# Tuning a nanobody against a bacterial short-chain dehydrogenase/reductase

The starting design is a 120-residue nanobody that reaches into a bacterial short-chain dehydrogenase/reductase (SDR) with CDR3 and rests CDR1 against a neighbouring loop. Every structure and binding outcome here comes from computation, not experiment.

Target sequence: MTFSQPGASDALNGKVAVITGGSSGIGAATVRLLAASGAAVVIGFNQGEQRAELLRSELPGDGHRTLHMPLADSGAHAALADSLRAAYGRIDVLVNSAGFTQRIPHASLEALTPELFNEILLANAGGPFSIIRALMPLLRASGAATVVNVSSVSAFTGLGSNIAYCAAKSALDTMTVSLARAFGPAVRFLSVSPASVDTDFVQGRNREELEAKAAATPLGRIVTPEDVALSVLACVTHLRTATGTRIVIDGGHSL

Starting nanobody: EVQLVESGGGVVQPGGSLRLSCAASGFLFQFSTMYWYRQAAGIERELIARIDDDGSISYVDSVKGRFTISRDNSENTMYLQMNSLRAEDTGLYYCAKAVERDNGGSDKIWGQGTLVTVSS

Predicted starting complex, target first:
Amino acid sequence: MTFSQPGASDALNGKVAVITGGSSGIGAATVRLLAASGAAVVIGFNQGEQRAELLRSELPGDGHRTLHMPLADSGAHAALADSLRAAYGRIDVLVNSAGFTQRIPHASLEALTPELFNEILLANAGGPFSIIRALMPLLRASGAATVVNVSSVSAFTGLGSNIAYCAAKSALDTMTVSLARAFGPAVRFLSVSPASVDTDFVQGRNREELEAKAAATPLGRIVTPEDVALSVLACVTHLRTATGTRIVIDGGHSL
Amino acid sequence: EVQLVESGGGVVQPGGSLRLSCAASGFLFQFSTMYWYRQAAGIERELIARIDDDGSISYVDSVKGRFTISRDNSENTMYLQMNSLRAEDTGLYYCAKAVERDNGGSDKIWGQGTLVTVSS
């Protein structure tokens, strides 16, 4: 027996997927993979309109859109829900991959001001919640929708770009559990939890440094945006009895 | 609001030197990785140098030994000292910082660029 890839060209035919943070990184990899699997994708962006439009033009299939999705502006979320209702009438997959962070050493408490702390919480927890809240009628209209929250191993290790980011990802994992309990069976909620993905891997760095980082993990590799996108697809197409749980995709880095 | 302002470009003869500056504001410069890119006409922007917050530095092979990147965290300023300039170094030089996204995006925030022309 061969295992056909879930990403075969028609696995998501007739499905509508919304990806926040869809113009770069994990979001863009997820957009490409879901479109290649037959979905009509909505590429959510905040600052990356030109990248989002370029990506849309390269996608196979039809029905793709870009849509401005500022996480911090909950007032805008009702309007984007109206736009998606008019265009599609339902949402089968929502991927929350947008987020904001800054590198702030944990001992540098003066640099992580209360204002910045709250901004990071809003971007990484409050914003995803507000998007889910606004789109819930469309998710329910699917009858079998999946929400995948891109979280982080920081949620349970406490190691990451800053203390507020770690707290926000823990909050995101907790709301995933609560929402799954409240809205099953119509909507499943999962989180996928990678280790930090290096945004500048290989470019300008020597191969020995990257190989050393990879060797420090049980699987001997650094997780890529494409690795995470594959786990998102699996959550939608294969892990159909999983809800309210996290899937750690870090090559064993957090062990 | 993040702002990056380059200065110090100009016209110079082959073998000459220039020092570029990048004044930064609107973010925690002392904890950020900073980059210099250049763009020759009709070509995509090329990474030429980077400097991490811990002082780690890297260069593309074509500028090693000729260019020196440095930073002054007290002035929120990054520098590029360019020596032994060649005609092929002609282009727009951009200061950049990474967009700090948790999804692994490779985006940069860019300055407007400063023009360097190496001609006899």

Numbering is sequential along each chain, not by an antibody scheme. In CDR1, Leu28 and Phe31 cover the target's stretch from Gln102 to Ala111. In CDR3, Glu100 pairs its backbone with target Thr101, Asn103 hydrogen-bonds to the target's backbone around Ser24, and Asp102 and Asp107 form salt bridges with target Lys169 and Arg51. Each step builds on the current lead, initially this design.

## Step 1: L28D/D52Y

Binder Leu28 lies against target Gln102 and Ile104, while Asp52 in CDR2 has no consistent partner. The predicted effect of L28D/D52Y on binding is strongly unfavorable, and the pair is dropped. No reliable pose emerges. A carboxylate beside a hydrophobic side chain is probably costly, though this step cannot separate the two substitutions.

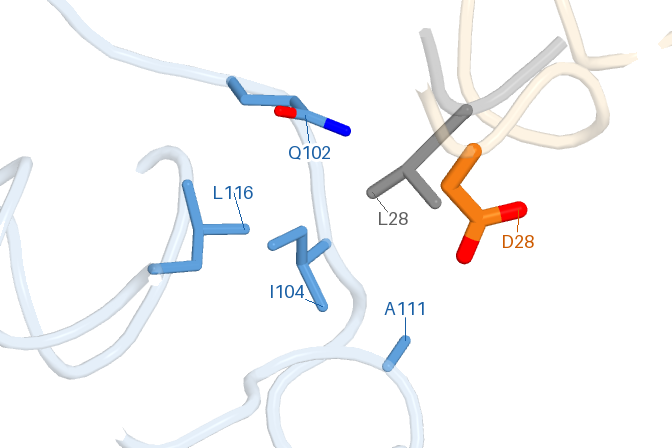
L28D, with the old side chain gray, the new one orange, and target Gln102, Ile104, Ala111 and Leu116 blue. Dashes in these pictures mark polar contacts in a single prediction; the text goes by what most predictions agree on, which may be fewer bonds.

## Step 2: L28I/S106A

The same leucine becomes its isomer, and binder Ser106, which grazes target Thr199, loses its hydroxyl. L28I/S106A leaves predicted affinity about as it is, so the lead stands. Ile28 keeps the leucine's partners and adds target Ala111, while Ala106 meets target Asp200. One aliphatic side chain seems to serve about as well as the other at position 28.

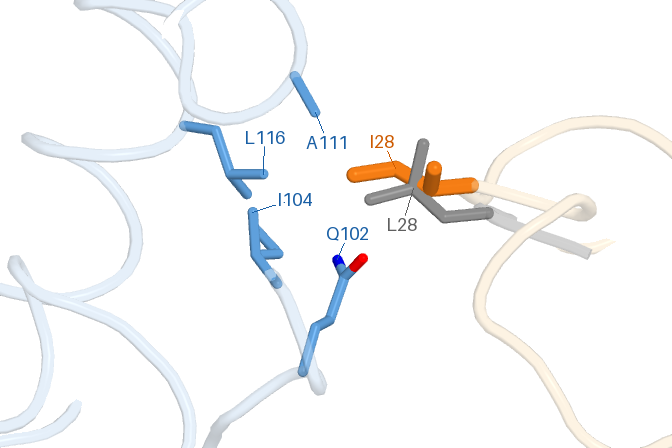
L28I beside target Gln102, Ile104, Ala111 and Leu116.

## Step 3: E100Q/D102T

Two binder charges are removed: Glu100, lying along target Thr101 and Gln102, and Asp102, which touches target Gly99 and Tyr165 and pairs with Lys169. The modelled hold stays roughly as it was, and neither substitution is kept.

Gln100 preserves the glutamate's contacts, as expected for a backbone hydrogen bond. Thr102 loses the salt bridge but bonds backbone to backbone with target Gly99 and adds packing against Phe100 and Thr101, which may compensate.

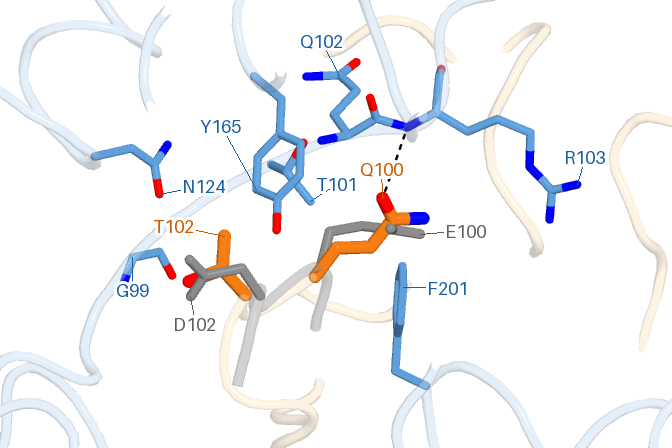
E100Q/D102T among target Gly99, Thr101, Gln102 and Tyr165.

## Step 4: D102W

Binder Asp102 alone changes, trading its carboxylate beside target Lys169 for an indole. The computed verdict on binding is unfavorable, and the aspartate stays. The complex cannot be placed with confidence, but the likely trouble is too much bulk for the space by target Gly99 and Tyr165.

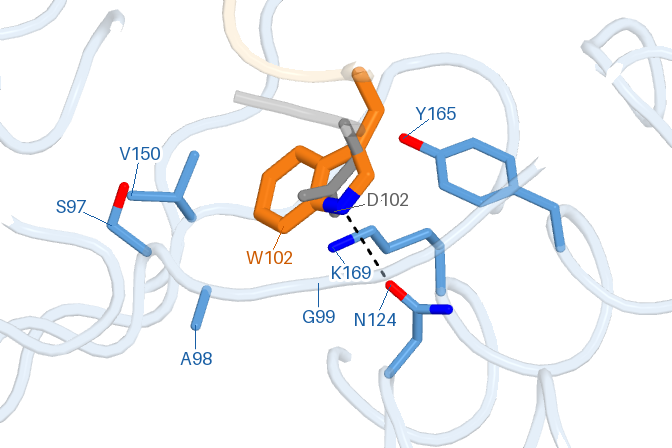
D102W with target Gly99, Asn124, Val150, Tyr165 and Lys169.

## Step 5: D53Y/D102I

The salt-bridging Asp102 now becomes isoleucine, and binder Asp53, just within reach of target Arg103, becomes tyrosine. D53Y/D102I weakens predicted affinity and is set aside. There is no dependable geometry to inspect. Both substitutions remove an acid near a basic target residue, and either could be responsible.

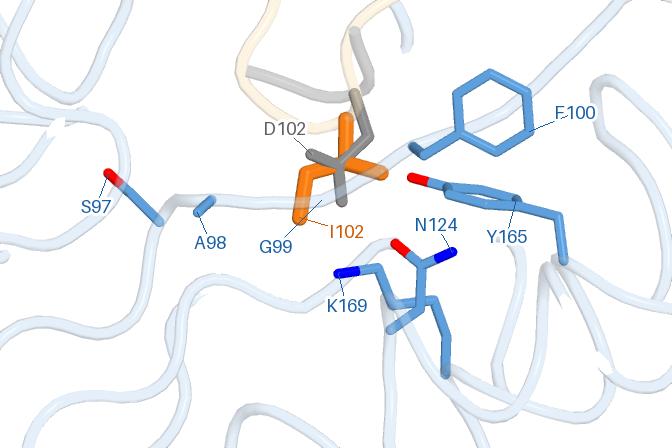
D102I with target Gly99, Phe100, Tyr165 and Lys169.

## Step 6: R50N

Arg50 in CDR2 skims target Asp200 and the stretch from Gln203 to Arg205. R50N leaves the predicted grip much as it was and is not carried forward. The shorter asparagine finds no lasting partner, which suggests that the arginine's glancing contacts contribute little.

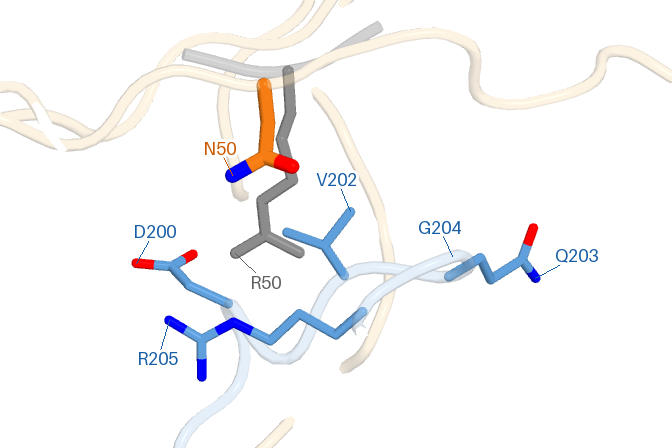
R50N near target Asp200, Gln203, Gly204 and Arg205.

## Step 7: L28F/N103D

Binder Leu28, against target Gln102 and Ile104, becomes aromatic. Binder Asn103, hydrogen-bonded to the backbone of target Gly21, Ser24 and Ile26, becomes acidic. The prediction for binding is unfavorable, and the lead is unchanged.

No trustworthy pose results. Aspartate lacks the amide's ability to donate hydrogen bonds to backbone carbonyls, a plausible cause, but the phenylalanine might also crowd its site.

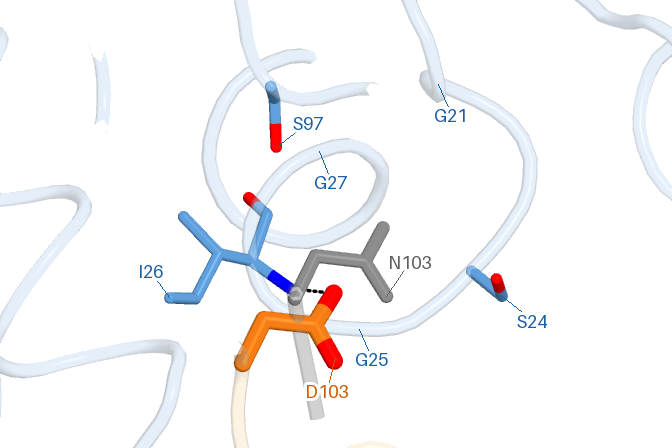
N103D against target Gly21, Ser24, Gly25 and Ile26.

## Step 8: E100S/D102I

Binder Glu100, resting on target Thr101 and Gln102, shrinks to serine, while isoleucine again replaces the acid facing target Lys169. E100S/D102I sharply weakens computed affinity and is discarded. The binder has no well-defined placement. Compared with the tolerated glutamine and threonine, this pair may give up both packing length at 100 and polarity at 102.

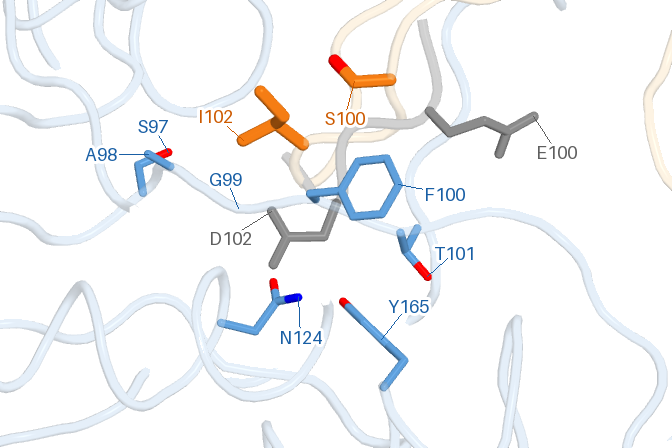
E100S/D102I with target Gly99, Phe100, Thr101 and Tyr165.

## Step 9: L28P/F31Y

In CDR1, Leu28 touches target Gln102 and Ile104, and Phe31 sits on target Pro105 and Ala111. L28P/F31Y makes the modelled hold tighter, and this becomes the current lead.

Pro28 keeps the leucine's partners and reaches target Leu116. Tyr31 retains the ring's contacts, adds target Arg103 and hydrogen-bonds to Ser108. Binder Lys97 also gains a hydrogen bond to target Gln102. Proline may steady the loop while the hydroxyl suits the patch's polar edge, but the credit cannot be divided.

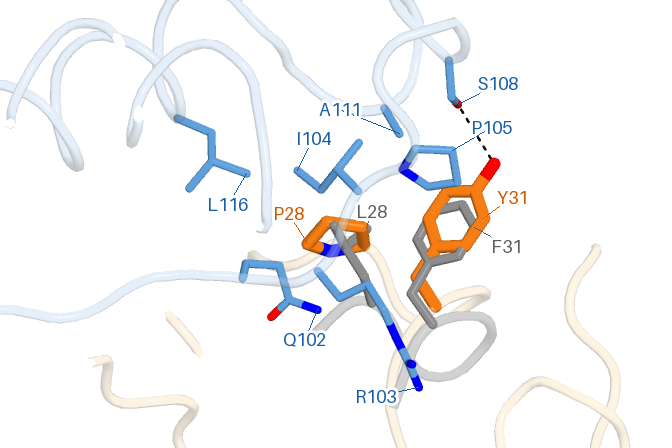
L28P/F31Y against target Gln102, Ile104, Pro105, Ser108 and Leu116.

## Step 10: G104R/D107Y

Binder Gly104 lightly touches target Gly25 and Asp198, and binder Asp107 pairs with target Arg51. The computed effect on binding is unfavorable, so both original residues stay.

Arg104 reaches target Ile26, Val197 and Val223, hydrogen-bonding to the backbone of Ala195 and Val223. Tyr107 leans on target Gln47, but the salt bridge is gone, as is a bond from binder Glu100 to the backbone of target Arg103. Those losses, or placing a charge among hydrophobic residues, may outweigh the new contacts.

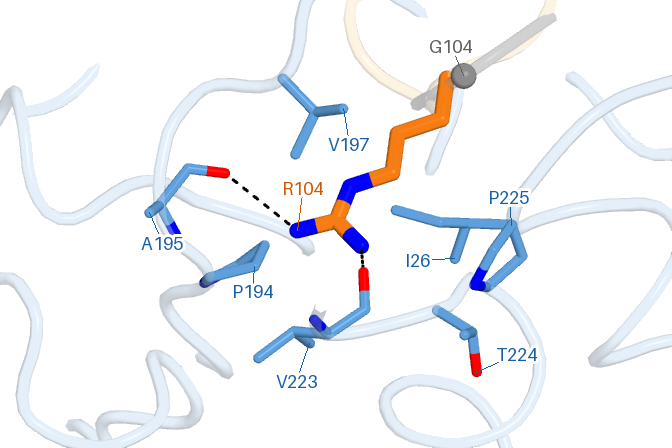
G104R among target Ile26, Ala195, Val197 and Val223.

## Step 11: D102I/G105A

In the current lead, Asp102 hydrogen-bonds to target Tyr165 as well as pairing with Lys169, and binder Gly105 brushes target Ser24 and Gly25. D102I/G105A lowers predicted affinity and is not kept.

Ile102 packs along target Ala98 to Phe100 and Tyr165 and makes a backbone bond to Gly99, while Ala105 adds nothing new. Threonine made similar contacts without a penalty, so a wholly nonpolar side chain may be the problem, although a cost from losing the glycine cannot be excluded.

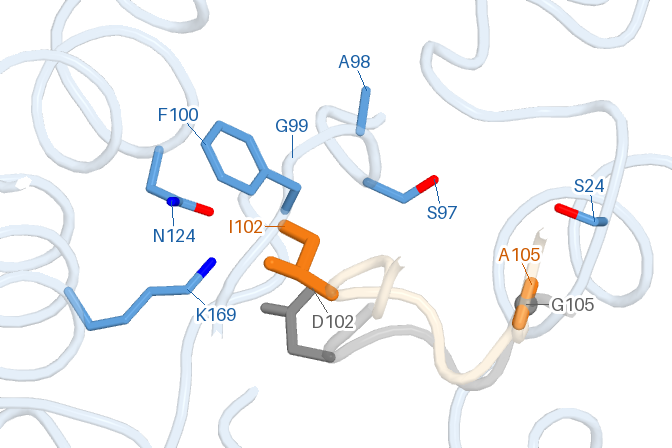
D102I/G105A with target Ser24, Gly99, Phe100 and Lys169.

## Step 12: P28D

Binder Pro28 nestles against target Gln102, Ile104 and Leu116. P28D leaves the predicted hold far looser, and proline is retained. No convincing pose remains. Here aspartate is tested alone, supporting the inference from step 1 that this largely hydrophobic patch tolerates a carboxylate poorly.

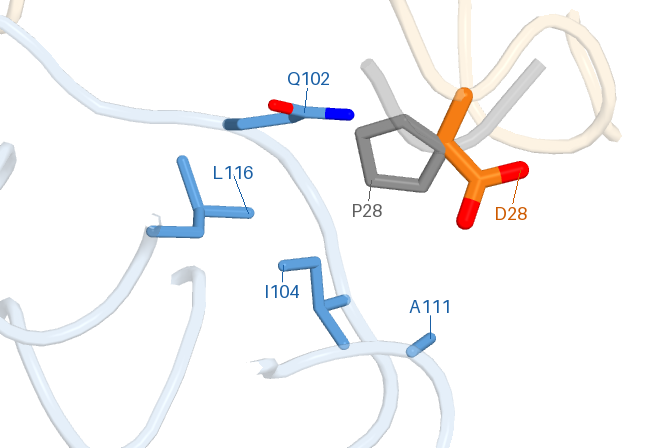
P28D beside target Gln102, Ile104, Ala111 and Leu116.

## Step 13: R101L

Binder Arg101 makes only passing contact with target Gly99. The predicted effect of R101L on binding is favorable, and it joins the current lead.

Leu101 itself merely grazes target Ser24, Gly99 and Phe100, but its neighbours engage further: Asp102 gains a backbone bond to target Gly99, Asn103 meets target Ser97, and Asp107 meets target Gln47. The arginine lay near target Arg51 in the starting model, so removing a like charge may let CDR3 settle.

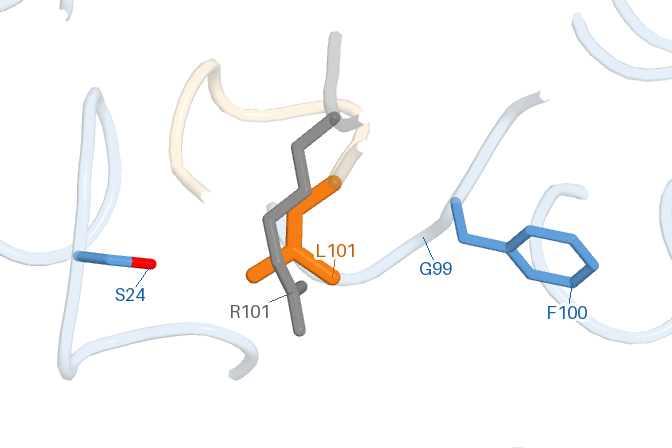
R101L near target Ser24, Gly99 and Phe100.

## Step 14: S32T/T33I

In CDR1, Ser32 hydrogen-bonds to target Gln102, and Thr33 has no regular partner. S32T/T33I improves predicted affinity, and both substitutions are carried forward.

Thr32 keeps the hydrogen bond, although binder Lys97 loses its own to the same glutamine, and Ile33 now lies against target Phe201. That hydrophobic contact is the likeliest explanation, though neither substitution is tested alone.

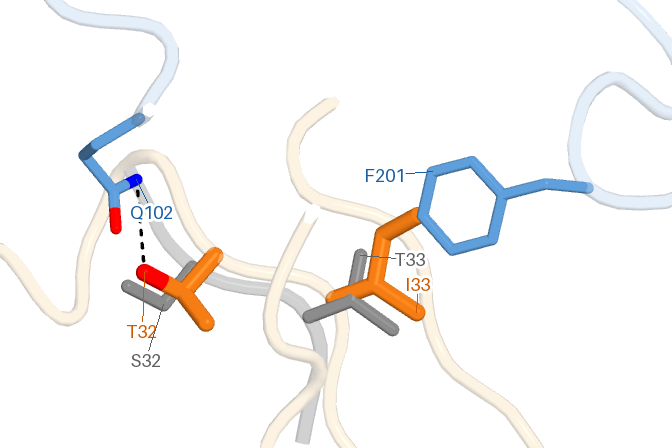
S32T/T33I with target Gln102 and Phe201.

## Step 15: L101R

Binder Leu101, loosely surrounded by target Ser24, Arg51, Gly99 and Phe100, reverts to arginine. The modelled hold becomes looser, so leucine stays.

Arg101 hydrogen-bonds to target Gln47, but binder Tyr31 loses contact with target Arg103, and binder Asn103 trades a hydrogen bond with target Ser24 for one with Ser97. As in step 13, a positive charge near target Arg51 appears to be a liability.

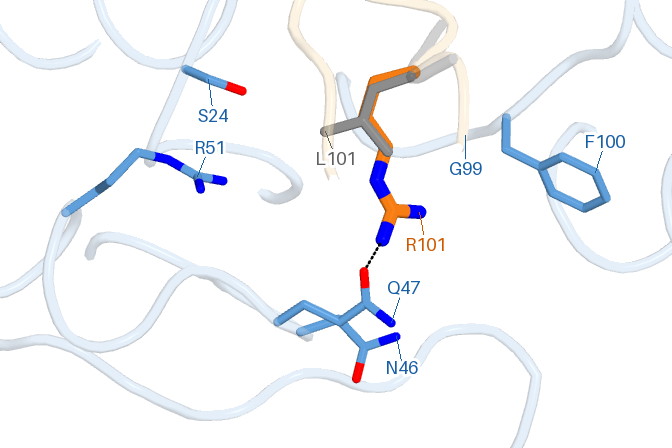
L101R among target Ser24, Gln47, Arg51 and Phe100.

## Step 16: D53L/V99A

Binder Asp53 now forms a salt bridge with target Arg103, while binder Val99 just reaches target Phe100. The computed verdict on binding is strongly unfavorable, and the pair is rejected.

Leu53 and Ala99 make only marginal contact, and binder Tyr31, Glu100 and Asn103 each lose an interaction. The broken salt bridge is the obvious suspect, but the valine may also support the shape of CDR3.

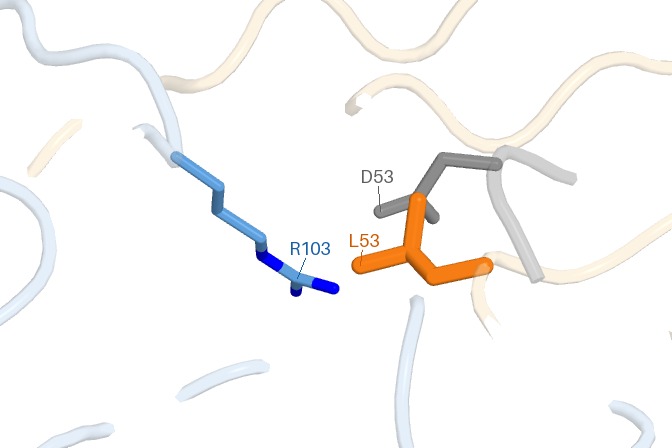
D53L beside target Arg103.

## The resulting design: L28P/F31Y/S32T/T33I/R101L

The best design is the lead from step 14. It is predicted to bind far better than the start, with moderate confidence in the modelled interface.

Final sequence: EVQLVESGGGVVQPGGSLRLSCAASGFPFQYTIMYWYRQAAGIERELIARIDDDGSISYVDSVKGRFTISRDNSENTMYLQMNSLRAEDTGLYYCAKAVELDNGGSDKIWGQGTLVTVSS

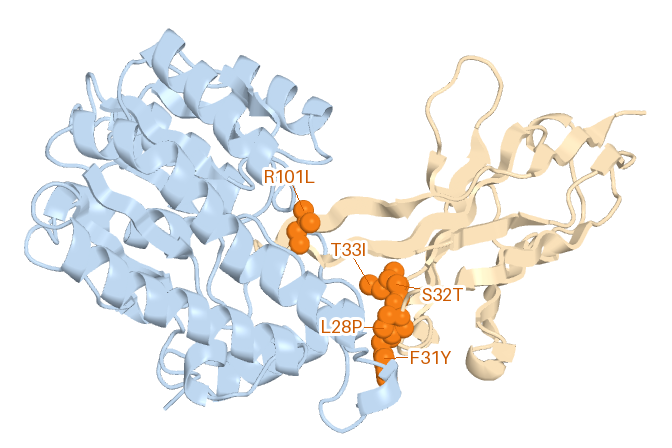
The whole final complex, with the target pale blue, the binder pale orange and the side chains that differ from the start as orange spheres.

## What this target wants

The predictions favor a CDR3 anchored by polar contacts. Position 102 suits a small polar residue: aspartate engages target Tyr165 and Lys169, and threonine is tolerated alongside Gln100. Asn103 bonds to the target backbone around Ser24, Asp107 pairs with target Arg51, and either glutamate or glutamine at 100 lies along target Thr101. At 101, neutral leucine is preferred to arginine.

In CDR1, they favor a compact nonpolar residue at 28 against target Ile104 and Leu116, tyrosine at 31 reaching target Ser108, a small hydroxyl side chain at 32 for target Gln102, and isoleucine at 33 on target Phe201, though these gains came in pairs. In CDR2, an acid at 53 facing target Arg103 looks worth keeping.

The clearest things to avoid are aspartate at 28, arginine at 101 and tryptophan at 102, each predicted to weaken binding on its own. Isoleucine at 102 fares poorly in every pairing tried, and extra contacts are no assurance of a predicted gain when established polar interactions are given up.